Interviewer: This site on the TIR domain of human Toll-like receptor 5 mixes charged side chains with oily ones, so a binder must cover nonpolar surface without stranding charges away from water. Our binder is a nanobody, and numbering runs sequentially along each chain, not by an antibody scheme.

The target sequence: YKYDAYLCFSSKDFTWVQNALLKHLDTQYSDQNRFNLCFEERDFVPGENRIANIQDAIWNSRKIVCLVSRHFLRDGWCLEAFSYAQGRCLSDLNSALIMVVVGSLSQYQLMKHQSIRGFVQKQQYLRWPEDLQDVGWFLHKLSQQI

The starting nanobody: EVQLLESGGGEVQPGGSLRLSCAASGFTFSEYLMSWYRQAPGKQREWVSTITIYDKAGYAESVKGRFTISRDNAKNTLYLQMSSLRAEDTAVYYCATTDPNDVYLTGESDYDYWGQGTLVTVKP

Predicted structure:
């Protein structure tokens, strides 16, 4: 695989993702970090077909990490990427898709979205911690799943 | 205050070359993606090329292999090296950008900041 993980998130979350995840996980942010990550703002070819870029990122990455926020759930491209990544996981017979819930989203609110419903019903997701003191433990846990 | 100023336009013969520049100020240049658009007489503005903050470049099909976008973050300047110019490349060329937190790569309506343009004329 070209990448350890593709991070799928809404562009409205980019500043948060940069500060919370990329600076701590991505090798291009620091050579002390563990993972070669892929994300749209850096790694997609501008002006190319967006769905083709998403599909290439999914197939060229060992893991797919979807950061499911309110912005993610309102973004048709993010929902398409989640659905496409599920298709790859079935093809590979491996669980490559990691769902991370970000923000105050109840299971009831998550269940309203067909694209993610299977993961929500099985409680197959991580929650980003509300308490900043817990972020270190969360990043360790996420790193073990990547 | 965001300011973008294009230069380097002019007249050139077919097959010739030009280098356009866009001087940027009023924002942290290295943190913004930059794009070139062009508008031929009587036509709608069309996307030409984009370069990301990580130097990943994309091109319209009509200019691939002939144009090269680049940036110099130390000089706060965007460039478009144009080669093998054709009559259909005659247009006013604009540089454009937008706030990184609001950017999807979907079209010109996503760009908040535009230069005044520089005219490129390719003569027979």
């Amino acid at each position: 695989y070209k990448y350890d993980a593709y991070l799928c998130f809404s562009s409205k979350d980019f500043t948060w993702v940069q500060n919370a995840l990329l600076k701590h996980l991505d090798t291009q942010y620091s050579d002390q970090n563990r993972f070669n990550l892929c994300f749209e703002e850096r790694d997609f070819v501008p002006g190319e077909n967006r769905i083709a870029n998403i599909q290439d990122a999914i197939w060229n990455s060992r893991k797919i990490v979807c950061l499911v926020s309110r912005h993610f759930l309102r973004d048709g491209w993010c929902l398409e990427a989640f659905s496409y990544a599920q298709g790859r996981c079935l093809s590979d017979l491996n669980s490559a898709l990691i769902m991370v819930v970000v923000g105050s989203l109840s299971q009831y609110q998550l269940m309203k979205h067909q694209s993610i419903r299977g993961f929500v019903q099985k409680q197959q997701y991580l929650r980003w911690p509300e308490d900043l003191q817990d972020v270190g433990w969360f990043l360790h846990k996420l790193s073990q799943q990547i | 205050e965001v300011q973008l100023l294009e230069s380097g336009g002019g007249e050139v013969q077919p097959g010739g070359s030009l280098r356009l520049s866009c001087a940027a100020s009023g924002f942290t240049f290295s943190e913004y993606l930059m794009s070139w658009y062009r508008q031929a007489p009587g036509k709608q503005r069309e996307w030409v090329s984009t370069i990301t903050i990580y130097d990943k470049a994309g091109y319209a099909e009509s200019v691939k292999g002939r144009f090269t976008i680049s940036r110099d973050n130390a000089k706060n300047t965007l460039y478009l090296q144009m080669s093998s110019l054709r009559a259909e490349d005659t247009a006013v060329y604009y540089c454009a950008t937008t706030d990184p937190n609001d950017v999807y790569l979907t079209g010109e309506s996503d760009y908040d900041y535009w230069g005044q343009g520089t005219l490129v004329t390719v003569k027979p």

How much is known about their binding?

Designer: The structures and the direction of every change in binding are computed predictions, with no measurement to confirm them. The starting design has no reliably placed binding pose.

Interviewer: The first step changes binder Tyr54 to Arg, in CDR2. What happens?

Designer: It ranks just as poorly as the start, which we keep. Neither version settles convincingly on the target, so contacts explain nothing here.

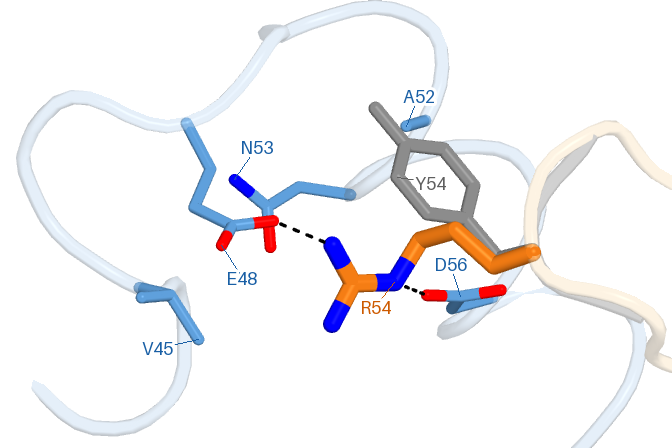
Tyr54 to Arg, with the old binder overlaid on the new pose, the old side chain gray, the new one orange, and target Val45, Glu48 and Asn53 blue. Dashes in these pictures mark polar contacts in a single prediction; the discussion ignores those that don't recur across predictions.

Interviewer: What about Glu31 to Gln in CDR1, with Asn101 to Tyr and Asp102 to Ser in CDR3?

Designer: Predicted affinity increases, making this the best design so far. A pose emerges in which Tyr101 lies against target Phe14 and Ser102 hydrogen-bonds to target Glu40, while Gln31 makes no consistent contact. Removing an acid near that glutamate plausibly helps, but the three mutations share the credit.

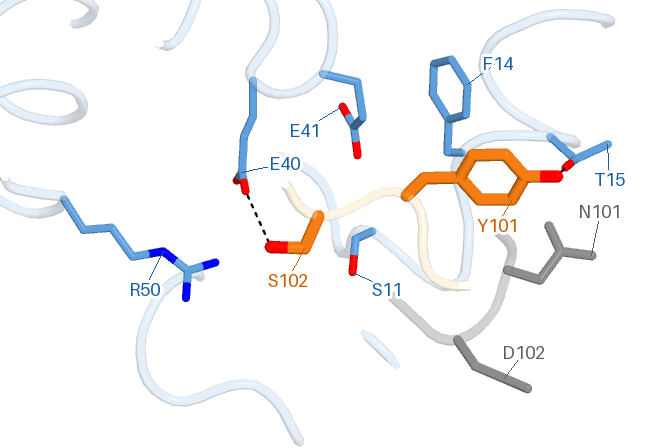
Asn101 to Tyr and Asp102 to Ser near target Phe14 and Glu40, with the old binder overlaid on the new pose.

Interviewer: From there, Tyr54 to Phe?

Designer: It ranks higher and is carried forward. The ring still nestles among target Phe14, Phe39, Glu41 and Arg42, but without the hydroxyl it gives up hydrogen bonds to target Gln18 and Tyr29. Binder Lys64 also loses its salt bridge to target Glu48, and Ser102 its bond to target Glu40. These losses leave the gain unexplained.

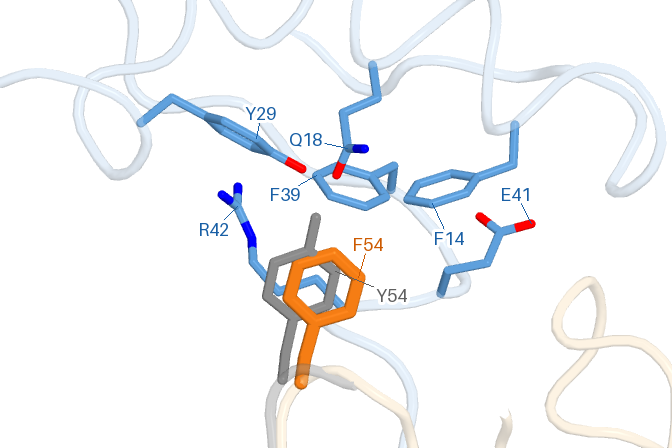
Tyr54 to Phe among target Phe14, Gln18, Tyr29 and Phe39.

Interviewer: And Tyr101 to Val?

Designer: Predicted affinity increases slightly, so valine is kept. In the Phe54 design, Tyr101 rests against target Ser11 and Lys12, with a backbone hydrogen bond to that serine. Valine only grazes target Ser11 and Glu41, so again the contacts offer no clear reason.

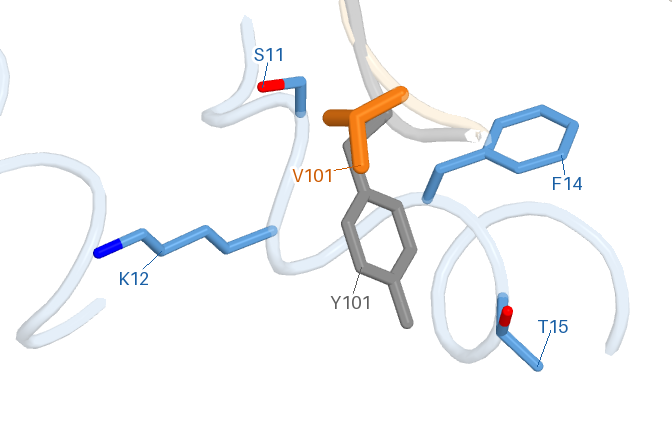
Tyr101 to Val beside target Ser11, Lys12 and Phe14.

Interviewer: How about Phe54 to Tyr, Pro100 to Gly, Val101 to Tyr and Gly107 to Asp together?

Designer: This is expected to be a stronger binder and becomes the best design so far. Tyr54 regains its bonds to target Gln18 and Tyr29, and Tyr101 meets target Phe14 and Glu41. Binder Ser102 bonds to target Glu40 again, while binder Val103 gains a backbone hydrogen bond to that glutamate and contact with target Phe44.

Positions 100 and 107 make no lasting contact before or after. Trading rigid proline for glycine may let CDR3 settle better, though no variant isolates that mutation.

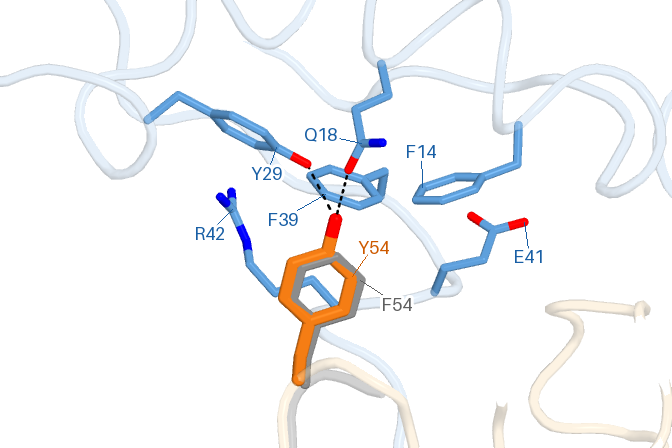
Phe54 to Tyr with target Gln18, Tyr29, Phe39 and Arg42.

Interviewer: What do Tyr54 to Leu, Lys56 to Gly and Gly58 to Ser do in CDR2?

Designer: Predicted affinity decreases sharply, and all three are dropped. Beforehand, Tyr54 supplies its ring and hydrogen bonds, Lys56 lies along target Asp43, Val45 and Pro46, and Gly58 brushes the latter two. Afterward there is no dependable pose. Losing both the ring and the long lysine chain may remove too much contact surface.

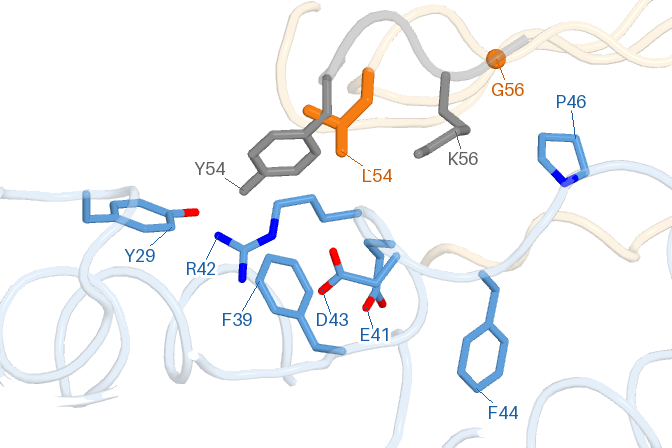
Tyr54 to Leu and Lys56 to Gly near target Phe39, Asp43 and Pro46.

Interviewer: Ser102 to Gln?

Designer: It ranks lower, so serine stays. Glutamine leans on target Ser11 instead of bonding to target Glu40, and binder Val103 loses its backbone bond there too. New contacts, including a hydrogen bond from binder Tyr101 to target Thr15, apparently fail to compensate. Glutamine may simply be too long.

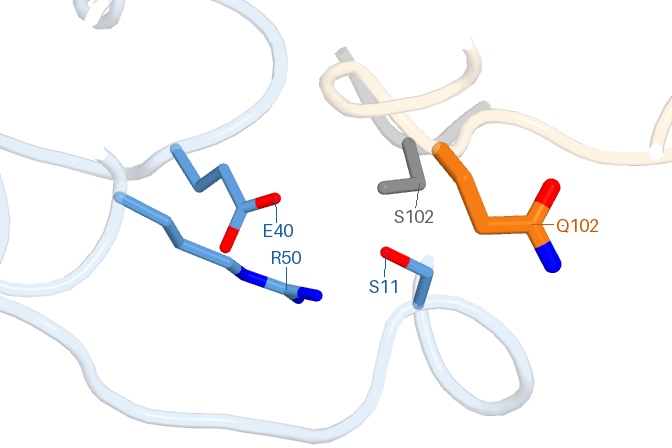
Ser102 to Gln with target Ser11, Glu40 and Arg50.

Interviewer: This step combines Thr50 to Ile, Tyr54 to Lys, Ser102 to Ile and Val103 to Ile. How does it fare?

Designer: It is expected to be a far weaker binder and is set aside. Thr50 and Val103 originally touch target Pro46, while Tyr54 and Ser102 provide hydrogen bonds. With both loops altered, the binder cannot be placed reliably, and no single mutation can be blamed.

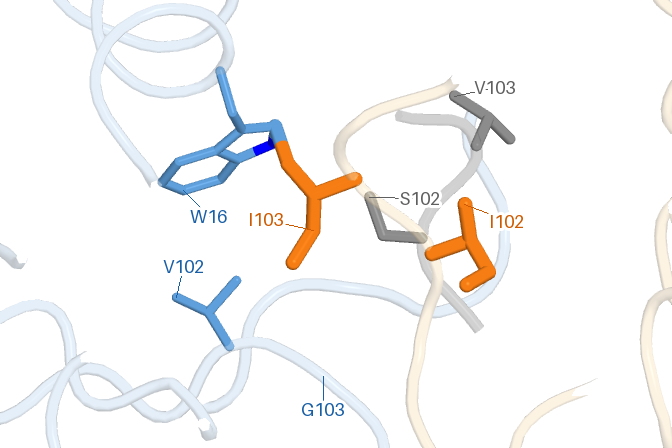
Binder Val103 to Ile and Ser102 to Ile near the target's Trp16, Val102 and Gly103, with the old binder overlaid on the new pose.

Interviewer: What about Tyr32 to Arg, in CDR1?

Designer: The ranking is essentially unchanged, and tyrosine is retained. Neither side chain engages the target consistently, which probably explains why adding a charge matters so little.

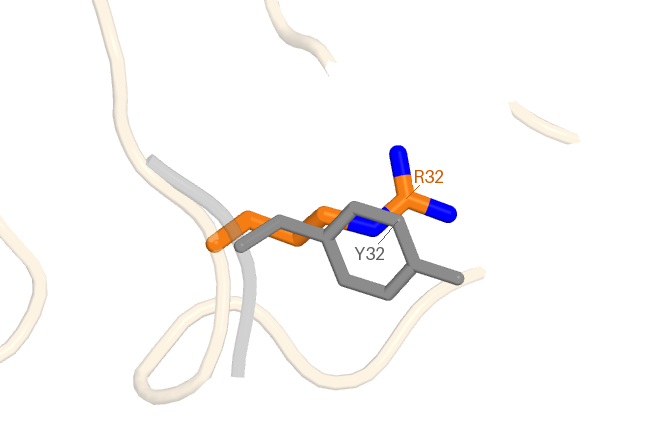
Tyr32 to Arg, with no target residue close enough to draw.

Interviewer: And Thr52 to Leu, in CDR2?

Designer: That ranks far lower and is discarded. Threonine sits against target Pro46, whereas the leucine variant has no trustworthy pose. A greasier residue might seem suited to proline, but the space is perhaps too tight for it.

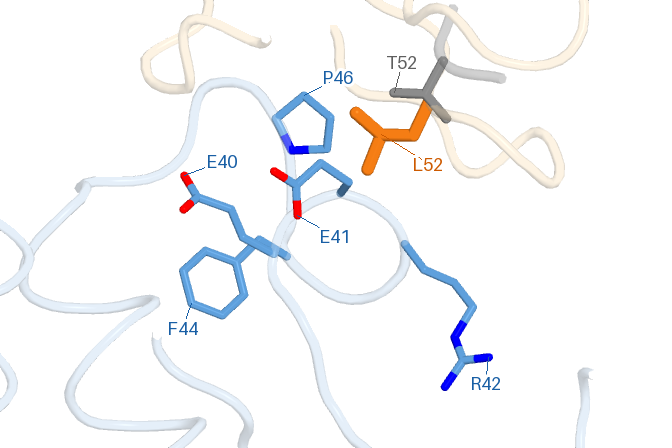
Thr52 to Leu near target Arg42, Phe44 and Pro46.

Interviewer: In the same loop, Ala57 to Ile?

Designer: Predicted affinity decreases, so alanine remains. Both residues only skim target Val45 and Pro46, but neighbouring binder Lys56 trades contact with target Val45 for target Arg42. The extra bulk may nudge the loop without adding useful contact.

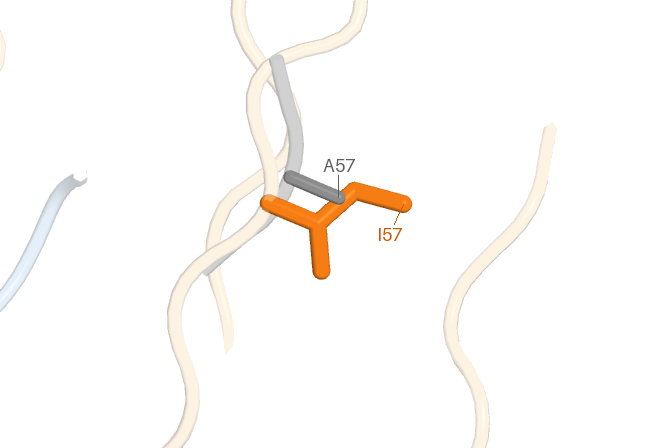
Ala57 to Ile, with no target residue near enough to show.

Interviewer: What happens with Ser102 to Asn?

Designer: The result is expected to be a weaker binder and is not kept. Asparagine makes only glancing contact with target Ser11, Glu40 and Arg50, without serine's hydrogen bond. Binder Val103 gains target Glu41 but loses its backbone bond and its contacts with target Phe44 and Pro46. Even a modest enlargement seems to displace the loop.

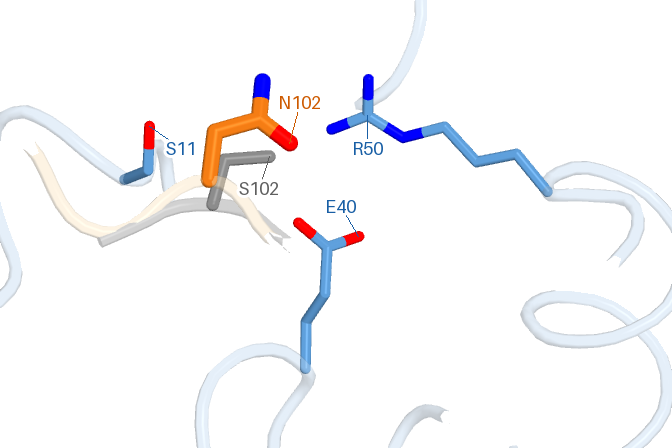
Ser102 to Asn beside target Ser11, Glu40 and Arg50.

Interviewer: And Ser102 to His?

Designer: Predicted affinity decreases greatly, and serine stays. Histidine finds no stable partner, and binder Val103 loses its backbone bond to target Glu40. In CDR2, Ile53 parts from target Phe14 and Tyr54 from target Glu41. Binder Tyr104 gains a bond to target Glu40, and Lys64 a salt bridge to target Glu48, yet the ring seems to disturb more than these repay.

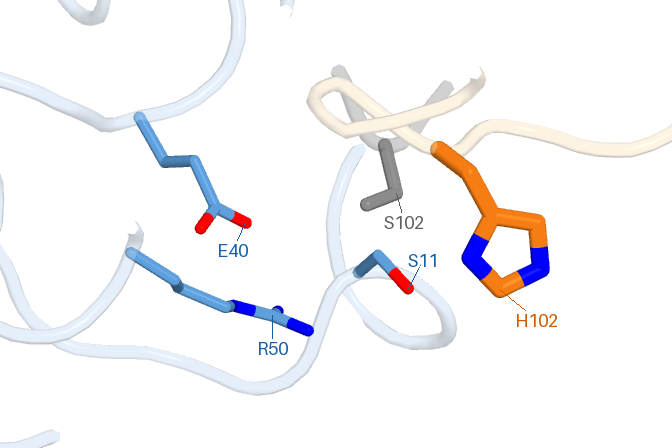
Ser102 to His near target Ser11, Glu40 and Arg50.

Interviewer: How does Tyr54 to Asp fare?

Designer: It ranks far lower and is rejected. Tyrosine's ring contacts and hydrogen bonds give way to an uncertain pose. A short carboxylate probably cannot cover target Phe14 and Phe39, and may be repelled by target Glu41.

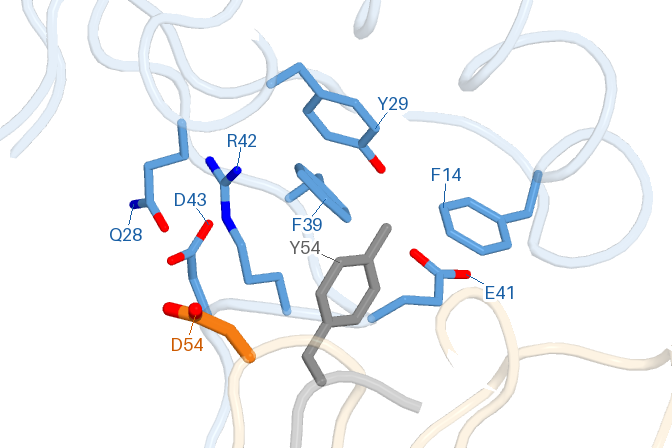
Tyr54 to Asp with target Phe14, Phe39, Glu41 and Arg42.

Interviewer: Tyr101 to Trp?

Designer: Predicted affinity holds about level, so tyrosine stays. Either ring lies against target Phe14 and Glu41, suggesting room for a larger aromatic but no reward for it.

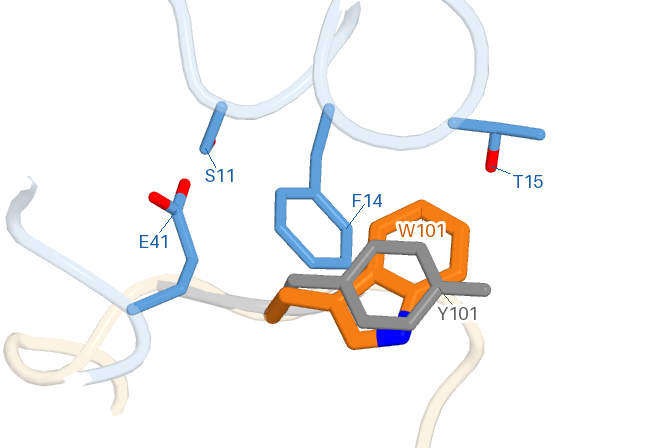
Tyr101 to Trp beside target Phe14, Thr15 and Glu41.

Interviewer: What of Gln31 to Glu, Asp99 to Glu, Ser102 to Asp and Asp107 to Gly?

Designer: The combination probably ranks lower and is not adopted. Positions 31, 99 and 107 have no regular target partner in either form. Asp102 replaces the hydrogen bond with a negative charge close to target Glu40, while binder Val103 loses its backbone bond and Ile53 its contact with target Phe14. Repulsion is a reasonable suspect, though this step does not isolate it.

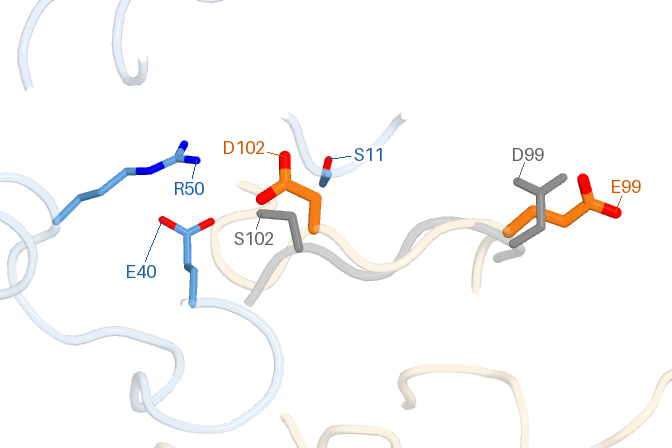
Ser102 to Asp and Asp99 to Glu with target Ser11, Glu40 and Arg50.

Interviewer: And Val103 to Gly?

Designer: It ranks about the same, and valine is retained. Valine's backbone bond and contacts around target Glu40, Phe44 and Pro46 give way to a bond between the glycine backbone and that of target Gly47. Binder Thr52 loses target Pro46, but Tyr104 reaches target Gly47 and Lys64 pairs with target Glu48. The gains and losses may cancel.

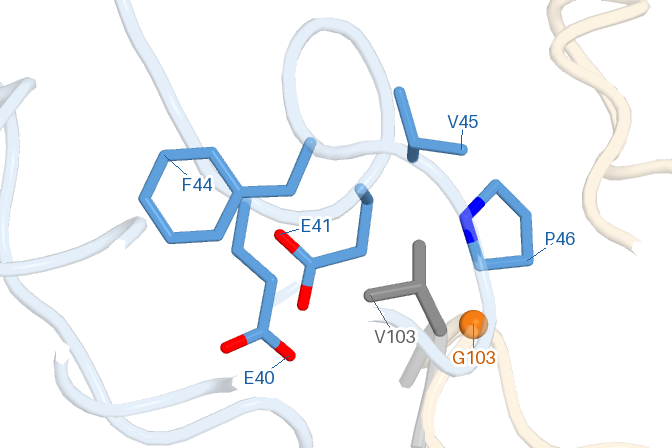
Val103 to Gly near target Glu40, Phe44 and Pro46.

Interviewer: Next door, Tyr104 to His?

Designer: This is expected to be a weaker binder, so tyrosine remains. Tyr104 spans target Glu40, Phe44 and Arg50 and hydrogen-bonds to target Asn53. Histidine still touches all but the phenylalanine, yet loses the bond, plausibly because its reach is shorter.

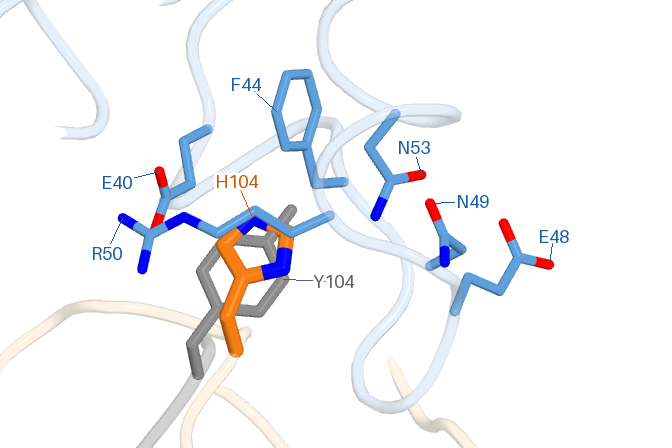
Tyr104 to His among target Glu40, Phe44, Arg50 and Asn53.

Interviewer: What about Ser109 to Glu, further along CDR3?

Designer: Predicted affinity increases slightly, and the mutation is kept. Neither residue stays in touch with the target, so direct contacts do not account for the difference.

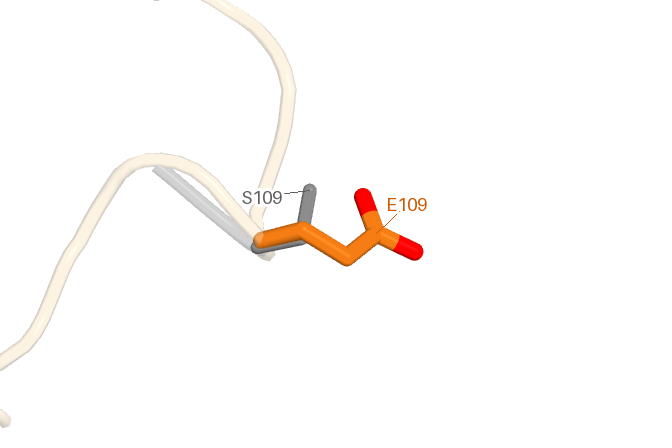
Ser109 to Glu, with no target residue within drawing range.

Interviewer: Which design is best overall?

Designer: That one, which ranks far higher than the start and has a confidently predicted interface. It carries Glu31 to Gln, Pro100 to Gly, Asn101 to Tyr, Asp102 to Ser, Gly107 to Asp and Ser109 to Glu.

Its sequence: EVQLLESGGGEVQPGGSLRLSCAASGFTFSQYLMSWYRQAPGKQREWVSTITIYDKAGYAESVKGRFTISRDNAKNTLYLQMSSLRAEDTAVYYCATTDGYSVYLTDEEDYDYWGQGTLVTVKP

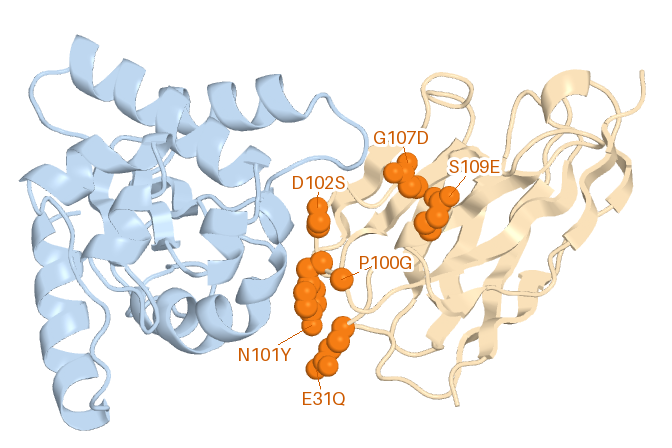
The final complex, with the target pale blue, the binder pale orange and side chains that differ from the start as orange spheres.

Interviewer: So what does this target want from a binder?

Designer: The predictions favor an interface carried by CDR2 and CDR3. Binder position 54 wants an aromatic ring against target Phe14 and Phe39. Tyrosine adds hydrogen bonds, though phenylalanine ranks higher in an earlier background. Binder Trp47, from the framework, joins Thr50, Thr52 and Lys56 around target Pro46.

In CDR3, they favor a small hydrogen-bond donor, Ser102, facing target Glu40, and Tyr104 reaching target Asn53. Binder positions 101 and 103 are more forgiving: the first accepts tyrosine, tryptophan or, in an earlier background, valine, and the second accepts valine or glycine. The predictions argue against aspartate at binder position 54, extra bulk at 52 or 57, and larger or, less certainly, acidic residues at 102.